Scientist: The nanobody covers a patch of loops, short helical stretches and a strand on a DNA primase/polymerase bifunctional N-terminal domain-containing protein from Thermogemmatispora.

The target sequence is: MATYLERHVAIDRSRLLDYALSYARHGWRVVPLYERLPDGRCACERPSCSVPHPRVPTLACATTDEEEIRRWWRLAPRAGIGVVITGRDGSETLLPIPGTSGP

The starting binder is: QVQLVESGGGLVQAGGSLRLSCAASRYTFSIDAMAWFRRAPGKEREFVAAIGWLLGEPYYADSVKGRFTISRDHAKNTVSLQMNSLRPEDTAVYYCAIVTSRVTGGVLVTKYYWGQGTRVTVSA

Modelled complex:
Amino acid sequence: MATYLERHVAIDRSRLLDYALSYARHGWRVVPLYERLPDGRCACERPSCSVPHPRVPTLACATTDEEEIRRWWRLAPRAGIGVVITGRDGSETLLPIPGTSGP
Amino acid sequence: QVQLVESGGGLVQAGGSLRLSCAASRYTFSIDAMAWFRRAPGKEREFVAAIGWLLGEPYYADSVKGRFTISRDHAKNTVSLQMNSLRPEDTAVYYCAIVTSRVTGGVLVTKYYWGQGTRVTVSA
């Protein structure tokens, strides 16, 4: 996973849905992220935004279900892509895919 | 430890209503949100609704939007789920959860504290 992610040096943000579906087909649970706007602000528009964060209520919503993934990127075509890893203690960690959240 | 006490489950006919309640106590950390999840027989636990703890902003799974309403009483540390227009597919054990998050090494990590669950059965 890490080596594959690191080899995505140049992300074409016109193909975000295609990337998300490809990650899901590899068995990775994906989630849409608030992207960076052209002016550098987070698309969430909250003044306290400090880290990449999801457009879904909790990381438990992360999925490999292609119908849900298509719905997410249909609603937010420019959303960044995150992958969620569940730890042994049940905690969830968000791993943003580099380059997918914006310029 | 954290204690979550759920109530309000039961048997109801399709089209009916139920109100779930959950009280949180004995926590020593900041709460980001409280949430309801459900687990139907043979299925994984799925998200139903959440409410931001400070501002009261609600979020819903698409399958329940327009039918379910989450609310909180911040003074009583209680979250409620009003479930209207119930369908047989809403049959599940409903779990209350405290949602907390932290940033560790620039990465968002979310942790859940779960209640024991309350059973909701919706008959056709």
């Amino acid at each position: 996973m890490a080596t594959y992610l690191e080899r995505h040096v140049a992300i074409d943000r016109s193909r975000l849905l295609d990337y998300a579906l490809s990650y899901a087909r590899h068995g990775w649970r994906v989630v849409p992220l608030y992207e960076r706007l052209p002016d550098g602000r987070c698309a969430c528009e909250r003044p306290s935004c400090s880290v990449p964060h999801p457009r879904v209520p909790t990381l438990a919503c992360a999925t490999t279900d292609e119908e849900e993934i298509r719905r997410w990127w249909r609603l937010a075509p420019r959303a960044g892509i995150g992958v969620v890893i569940t730890g042994r203690d049940g905690s969830e960690t968000l791993l943003p895919i580099p380059g997918t959240s914006g310029p | 430890q954290v204690q979550l006490v759920e109530s309000g489950g039961g048997l109801v006919q399709a089209g009916g209503s139920l109100r779930l309640s959950c009280a949180a106590s004995r926590y020593t950390f900041s709460i980001d949100a409280m949430a309801w999840f459900r687990r139907a027989p043979g299925k994984e636990r799925e998200f139903v609704a959440a409410i931001g703890w400070l501002l009261g902003e609600p979020y819903y799974a698409d399958s329940v939007k327009g039918r379910f309403t989450i609310s909180r009483d911040h003074a009583k540390n209680t979250v409620s789920l009003q479930m209207n227009s119930l369908r047989p597919e809403d049959t599940a054990v409903y779990y209350c959860a405290i949602v907390t998050s932290r940033v560790t090494g620039g990465v968002l990590v979310t942790k859940y504290y779960w209640g024991q669950g309350t059973r909701v059965t919706v008959s056709a």

Colleague: Every structure and binding outcome here is computed, not measured. Numbering runs sequentially along each chain, with no antibody scheme. Each trial mutates the template, meaning the best design so far.

Scientist: What does T to K at position 110, in the binder's CDR3, do?

Colleague: T110 rests on target L59 and shares a backbone hydrogen bond with target E92. Lysine scores far below the template. No reliable pose emerges, perhaps because a long, charged side chain fits poorly beside that leucine.

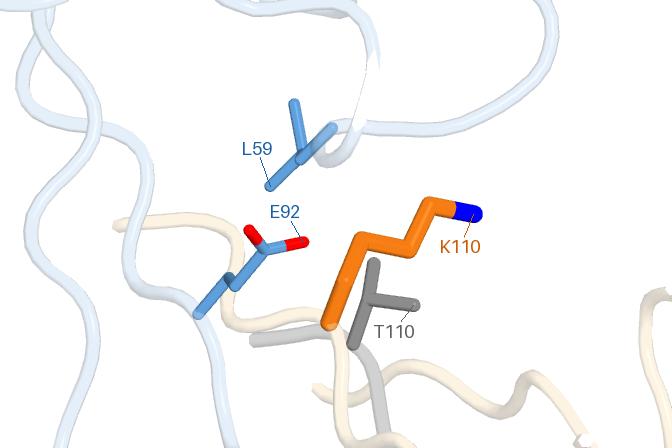
T to K at position 110, with the old side chain gray, the new one orange, and target L59 and E92 blue. These views use one predicted model apiece and draw its polar contacts as dashes; the discussion ignores those that don't recur across predictions.

Scientist: And L to S at position 108, with Y to F at 112?

Colleague: In CDR3, L108 touches target H53 and L94, while Y112 hydrogen-bonds to target T58, A60 and E92. The pair is predicted to weaken binding greatly, leaving the pose uncertain. Losing either leucine's bulk or tyrosine's hydroxyl could be responsible.

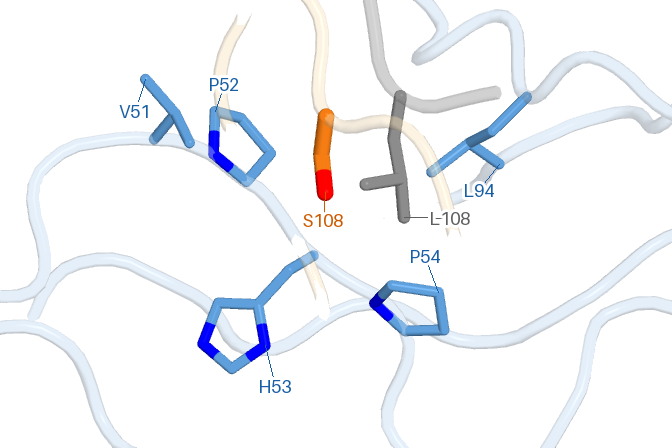
L to S at position 108, near target H53, P54 and L94.

Scientist: What about D to E at position 32 and K to H at 111?

Colleague: Neither old residue, in CDR1 and CDR3 respectively, has a steady target contact. This variant scores above the template and replaces it. H111 grazes target D89 and S91, E32 still has no steady partner, and binder D62 now packs against target R71. These small changes don't clearly explain the gain.

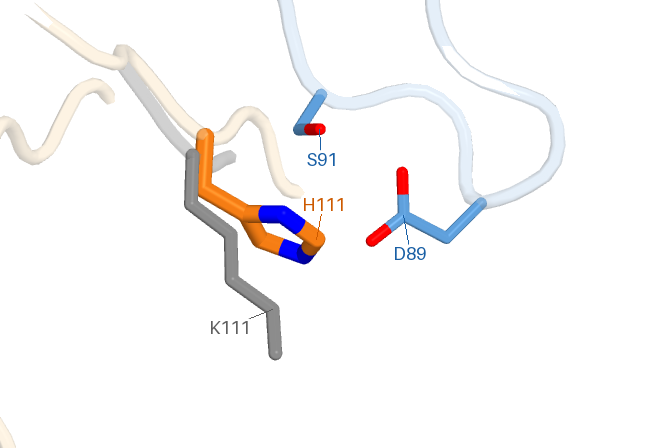
K to H at position 111, near target D89 and S91.

Scientist: How about Y to L at position 59, with Y to F at 112?

Colleague: Y59, in CDR2, lies against target P57, and Y112 hydrogen-bonds to target L59, A60 and E92. Together the mutations are expected to hurt badly, and the binder has no dependable placement. Both remove a hydroxyl, but their effects can't be separated here.

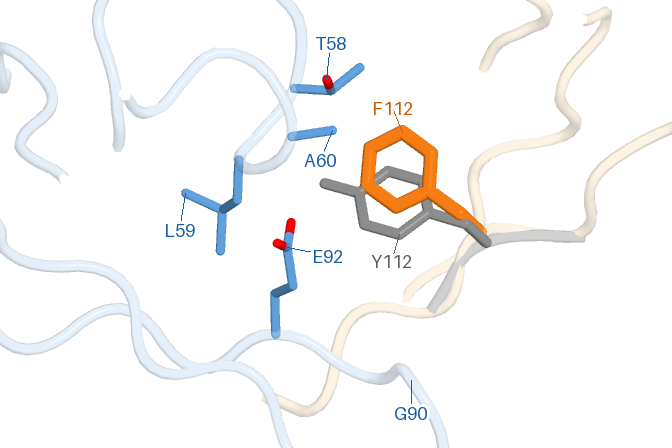
Y to F at position 112, laid onto the template's pose near target L59, A60 and E92.

Scientist: Suppose it's G to I at position 106 and Y to L at 112?

Colleague: G106, in CDR3, brushes target V51, while Y112 keeps those bonds and packs against target T58, A60 and E92. The variant scores far below the template, without a trustworthy pose. Leucine lacks both ring and hydroxyl, though isoleucine could also strain the loop.

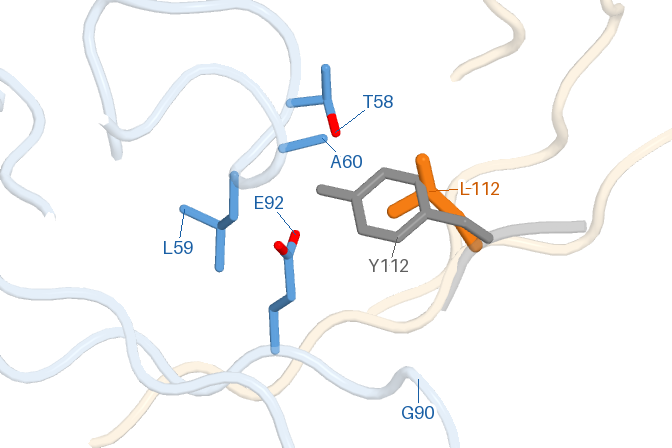
Y to L at position 112, near target T58, A60 and E92.

Scientist: What follows from V to E at position 103 and G to P at 106?

Colleague: Both CDR3 residues touch target V51, the glycine only lightly. The pair is predicted to weaken binding. E103 adds hydrogen bonds to target S50 and the V51 backbone, and P106 grazes target V51 and P96. Pulling a charge out of water or stiffening the loop may cost more than those bonds return.

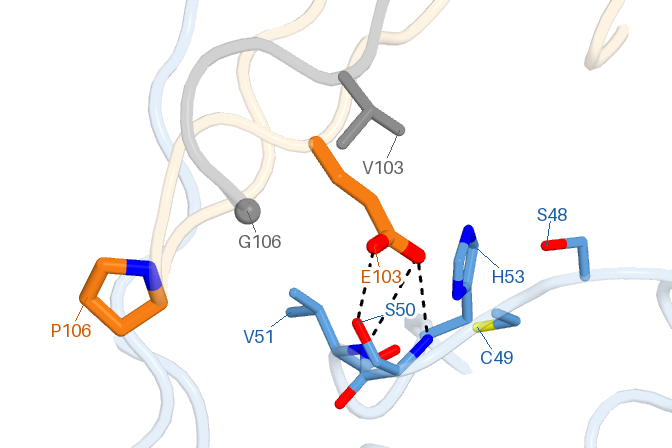
V to E at position 103 and G to P at 106, near target C49, S50 and V51.

Scientist: And G to N at position 106 alone?

Colleague: Replacing that glycine beside target V51 is expected to hurt. Asparagine finds no steady contact, and binder D62 stops packing against target R71. The loop may lose useful flexibility and get nothing back.

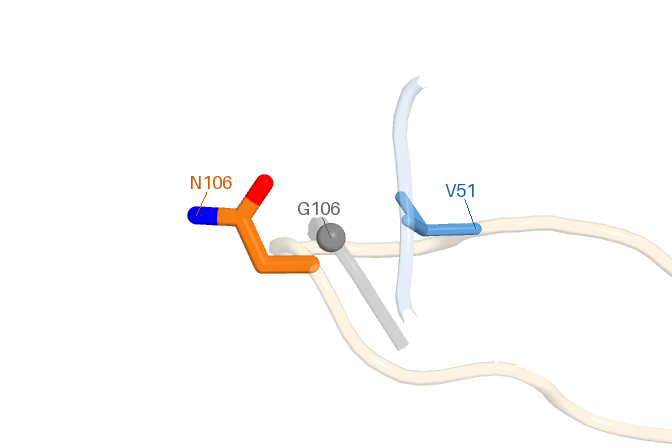
G to N at position 106, near target V51.

Scientist: What of L to N at position 108 with T to M at 110?

Colleague: L108 and T110 pair their backbones with target L94 and E92, and their side chains meet target L94 and L59. The variant falls far below the template, with its pose unresolved. A polar group at 108 or extra length at 110 might disturb the pairing.

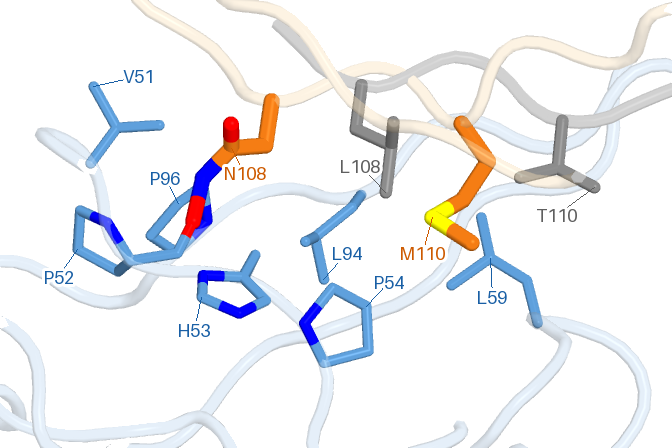
L to N at position 108 and T to M at 110, near target H53, L59 and L94.

Scientist: Then V to T at position 99 and G to T at 106?

Colleague: In CDR3, V99 only skims target T58, as G106 does target V51. This pair is predicted to strengthen binding greatly and becomes the template. T99 hydrogen-bonds to target T58, which also gains a bond from binder E32 and packing from binder A33. T106 lightly touches target V51 and P52. The polar network is a plausible reason, though this trial isolates neither mutation.

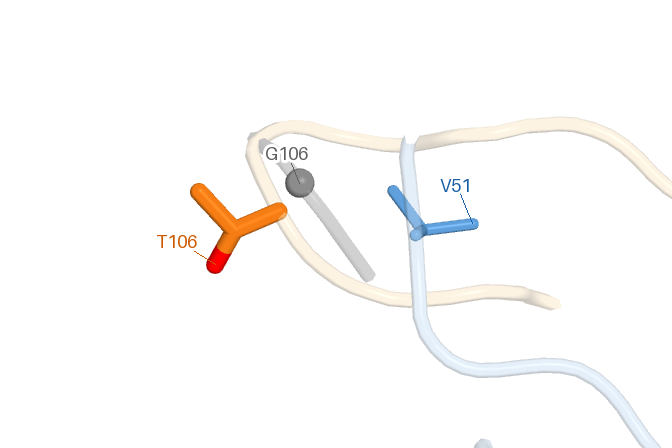
G to T at position 106, near target V51.

Scientist: How do Y to I at position 59 and T to W at 110 fare?

Colleague: Y59 now covers target V56, P57 and C61 and hydrogen-bonds to target E68 and W72. T110 still meets target L59 and E92. The combination scores far below the template and yields no convincing pose. Tryptophan may crowd the strand pairing, and isoleucine may cover too little.

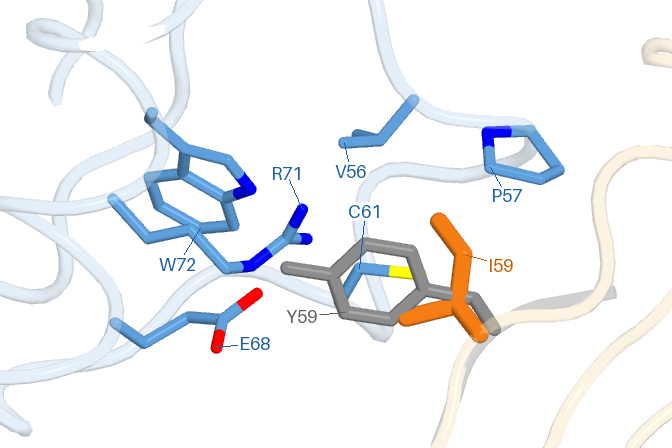
Y to I at position 59, laid onto the template's pose near target P57, E68 and W72.

Scientist: What about L to Y at position 108?

Colleague: L108 meets target L94 through both side chain and backbone. Tyrosine is expected to help, and it is carried forward. It keeps those contacts and also reaches target H53, P54 and L59, so the ring probably fills this largely nonpolar patch better.

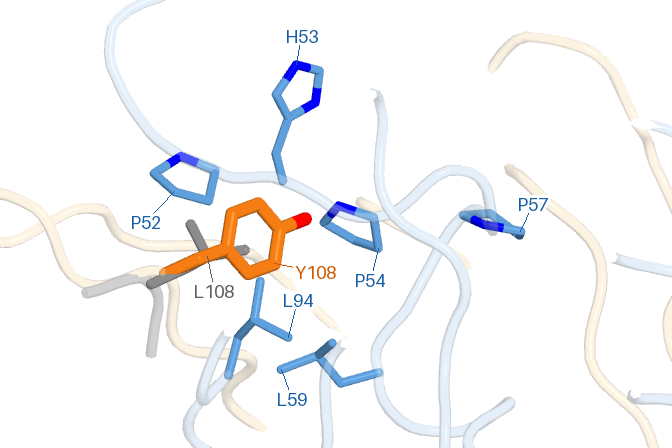
L to Y at position 108, near target H53, P54, L59 and L94.

Scientist: And T to V at position 99?

Colleague: T99 hydrogen-bonds to target T58. Going back to valine scores far below the template. Valine touches that threonine without bonding, and binder E32 loses its hold on target P57 and T58. Since valine and threonine are similar in shape, the hydroxyl appears to be what matters.

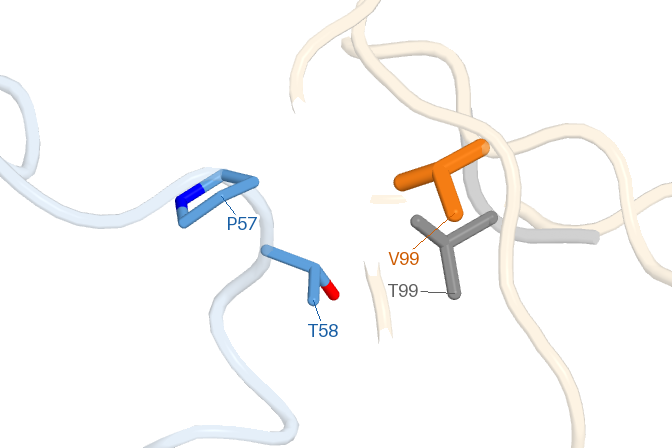
T to V at position 99, near target P57 and T58.

Scientist: What happens with T to Q at position 110?

Colleague: T110 packs against target L59 and bonds to the backbones of target L59 and E92. Glutamine is predicted to weaken binding sharply. It keeps these contacts and adds a bond to target T58, but binder E32 loses its contacts there. The longer side chain may displace a better partner.

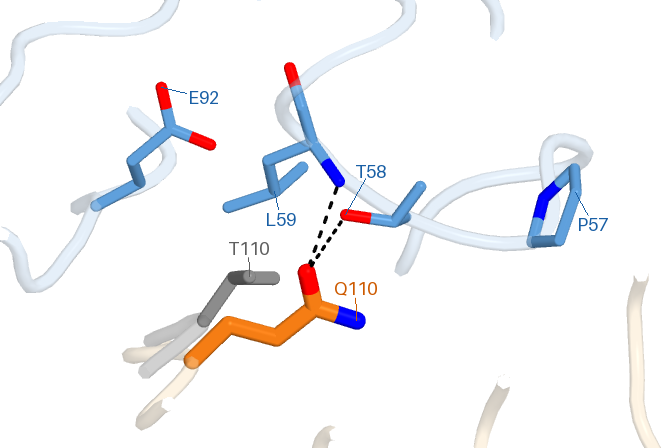
T to Q at position 110, near target T58, L59 and E92.

Scientist: And Y to L at position 59 by itself?

Colleague: In this template, Y59 lies across target V56, P57 and C61. Leucine is expected to hurt considerably. It touches the same residues plus target W72, while binder E32 slips off target P57. The contacts hardly explain so large a drop, though a flat ring may suit the proline better.

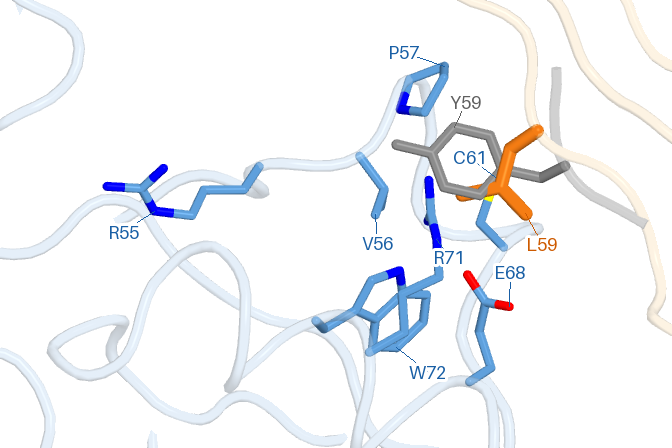
Y to L at position 59, near target V56, P57, C61 and W72.

Scientist: How does T to E at position 99 do?

Colleague: That replaces the hydroxyl bonded to target T58, and it scores far below the template. No reliable pose forms. Glutamate can accept hydrogen bonds, but it may be too long here, or repel binder E32.

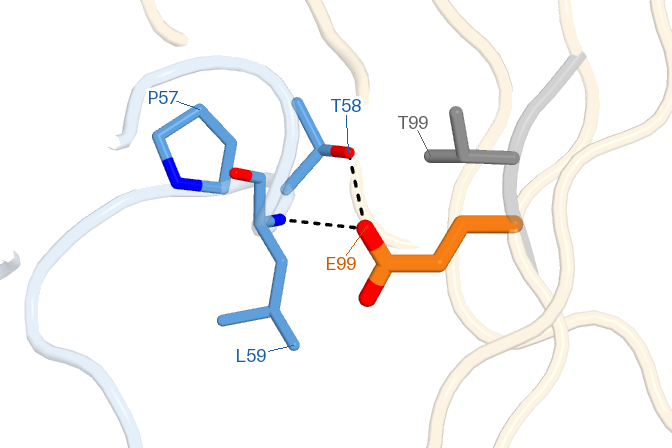
T to E at position 99, near target P57, T58 and L59.

Scientist: Consider Y to V at position 59 with Y to L at 108.

Colleague: Y59 covers the patch around target P57, and Y108 spans target H53, P54, L59 and L94. Predicted binding weakens greatly. V59 keeps the same partners, but L108 no longer reaches target H53 or L59. The earlier comparison at 108 suggests that this accounts for part of the loss.

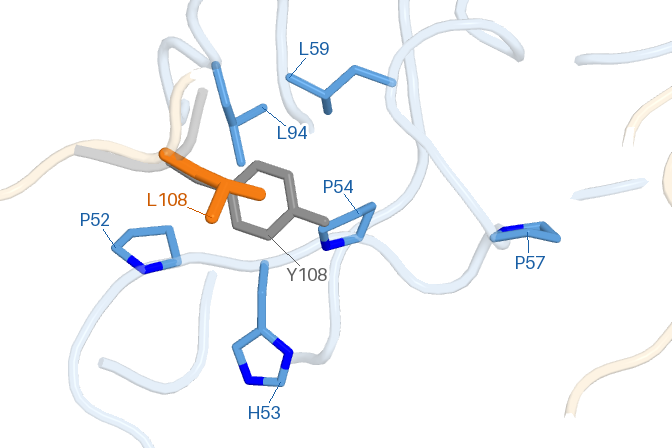
Y to L at position 108, near target H53, P54, L59 and L94.

Scientist: What about Y to R at position 59 and Y to V at 112?

Colleague: Y59 sits on target V56, P57 and C61, while Y112 touches target A60 and bonds to target E92. The pair is expected to hurt severely, with no clear docking position. Lost aromatic packing at either site could explain it.

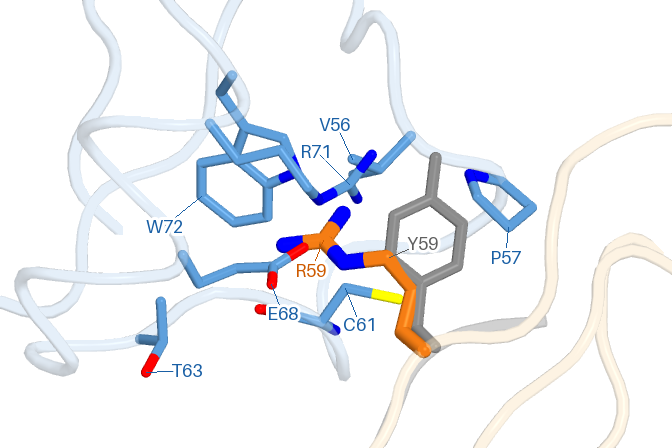
Y to R at position 59, laid onto the template's pose near target V56, P57 and C61.

Scientist: And E to L at position 32?

Colleague: E32 lies against target P57 and T58, hydrogen-bonding to the latter. Leucine scores far below the template, and its pose is uncertain. Its side chain cannot make that bond, which suggests this position needs a polar group.

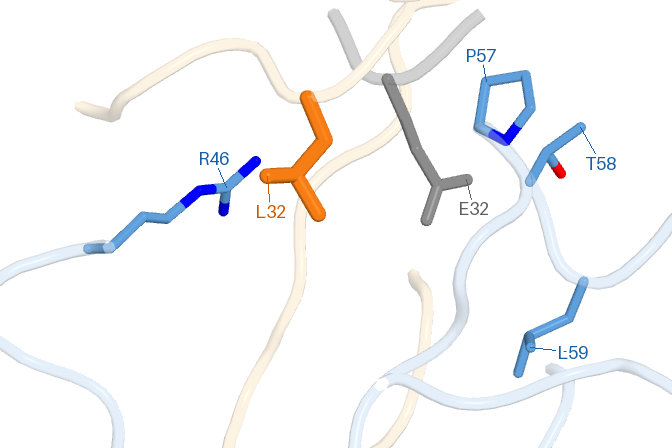
E to L at position 32, near target R46, P57 and T58.

Scientist: What does T to L at position 110 do?

Colleague: T110 holds target L59 and E92 as before. Leucine is predicted to weaken binding greatly, leaving no credible pose. Every replacement tried here is larger than threonine, so limited room is the likeliest common cause.

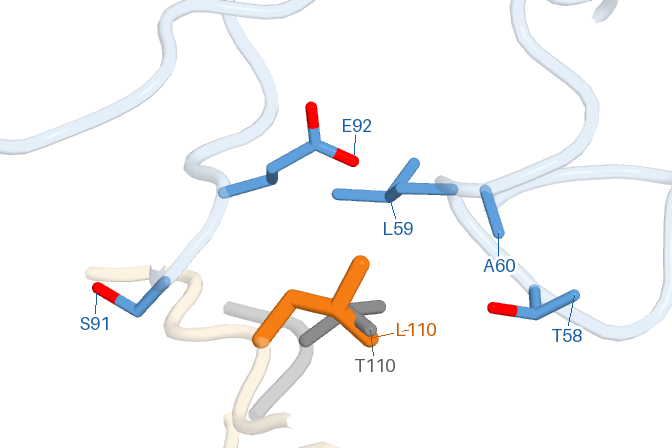
T to L at position 110, laid onto the template's pose near target T58, L59 and E92.

Scientist: Which design ranks highest overall?

Colleague: The template carrying D to E at position 32, V to T at 99, G to T at 106, L to Y at 108 and K to H at 111. It scores far above the start, with a confidently predicted interface.

Its sequence is: QVQLVESGGGLVQAGGSLRLSCAASRYTFSIEAMAWFRRAPGKEREFVAAIGWLLGEPYYADSVKGRFTISRDHAKNTVSLQMNSLRPEDTAVYYCAITTSRVTGTVYVTHYYWGQGTRVTVSA

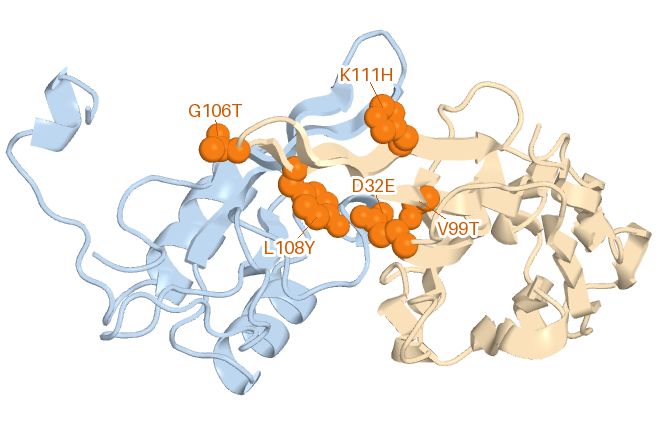
The whole final complex, with the target pale blue, the binder pale orange, and side chains that differ from the start as orange spheres.

Scientist: So what does this target want from a binder?

Colleague: The predictions favor polar partners for target T58, namely threonine at binder position 99 and glutamate at 32. They favor backbone pairing with target E92 and L94, with a compact threonine at 110 and a broad tyrosine at 108. Tyrosine is also preferred at 59, over target P57, and probably at 112, beside target E92, although 112 only ever changes alongside another position. The separate value of binder T106 and H111 remains unknown.

They disfavor larger side chains at 110, valine or glutamate at 99, leucine at 32, and trading the interface tyrosines for smaller aliphatic residues. They also warn against adding a hydrogen bond at the expense of the existing network around target T58.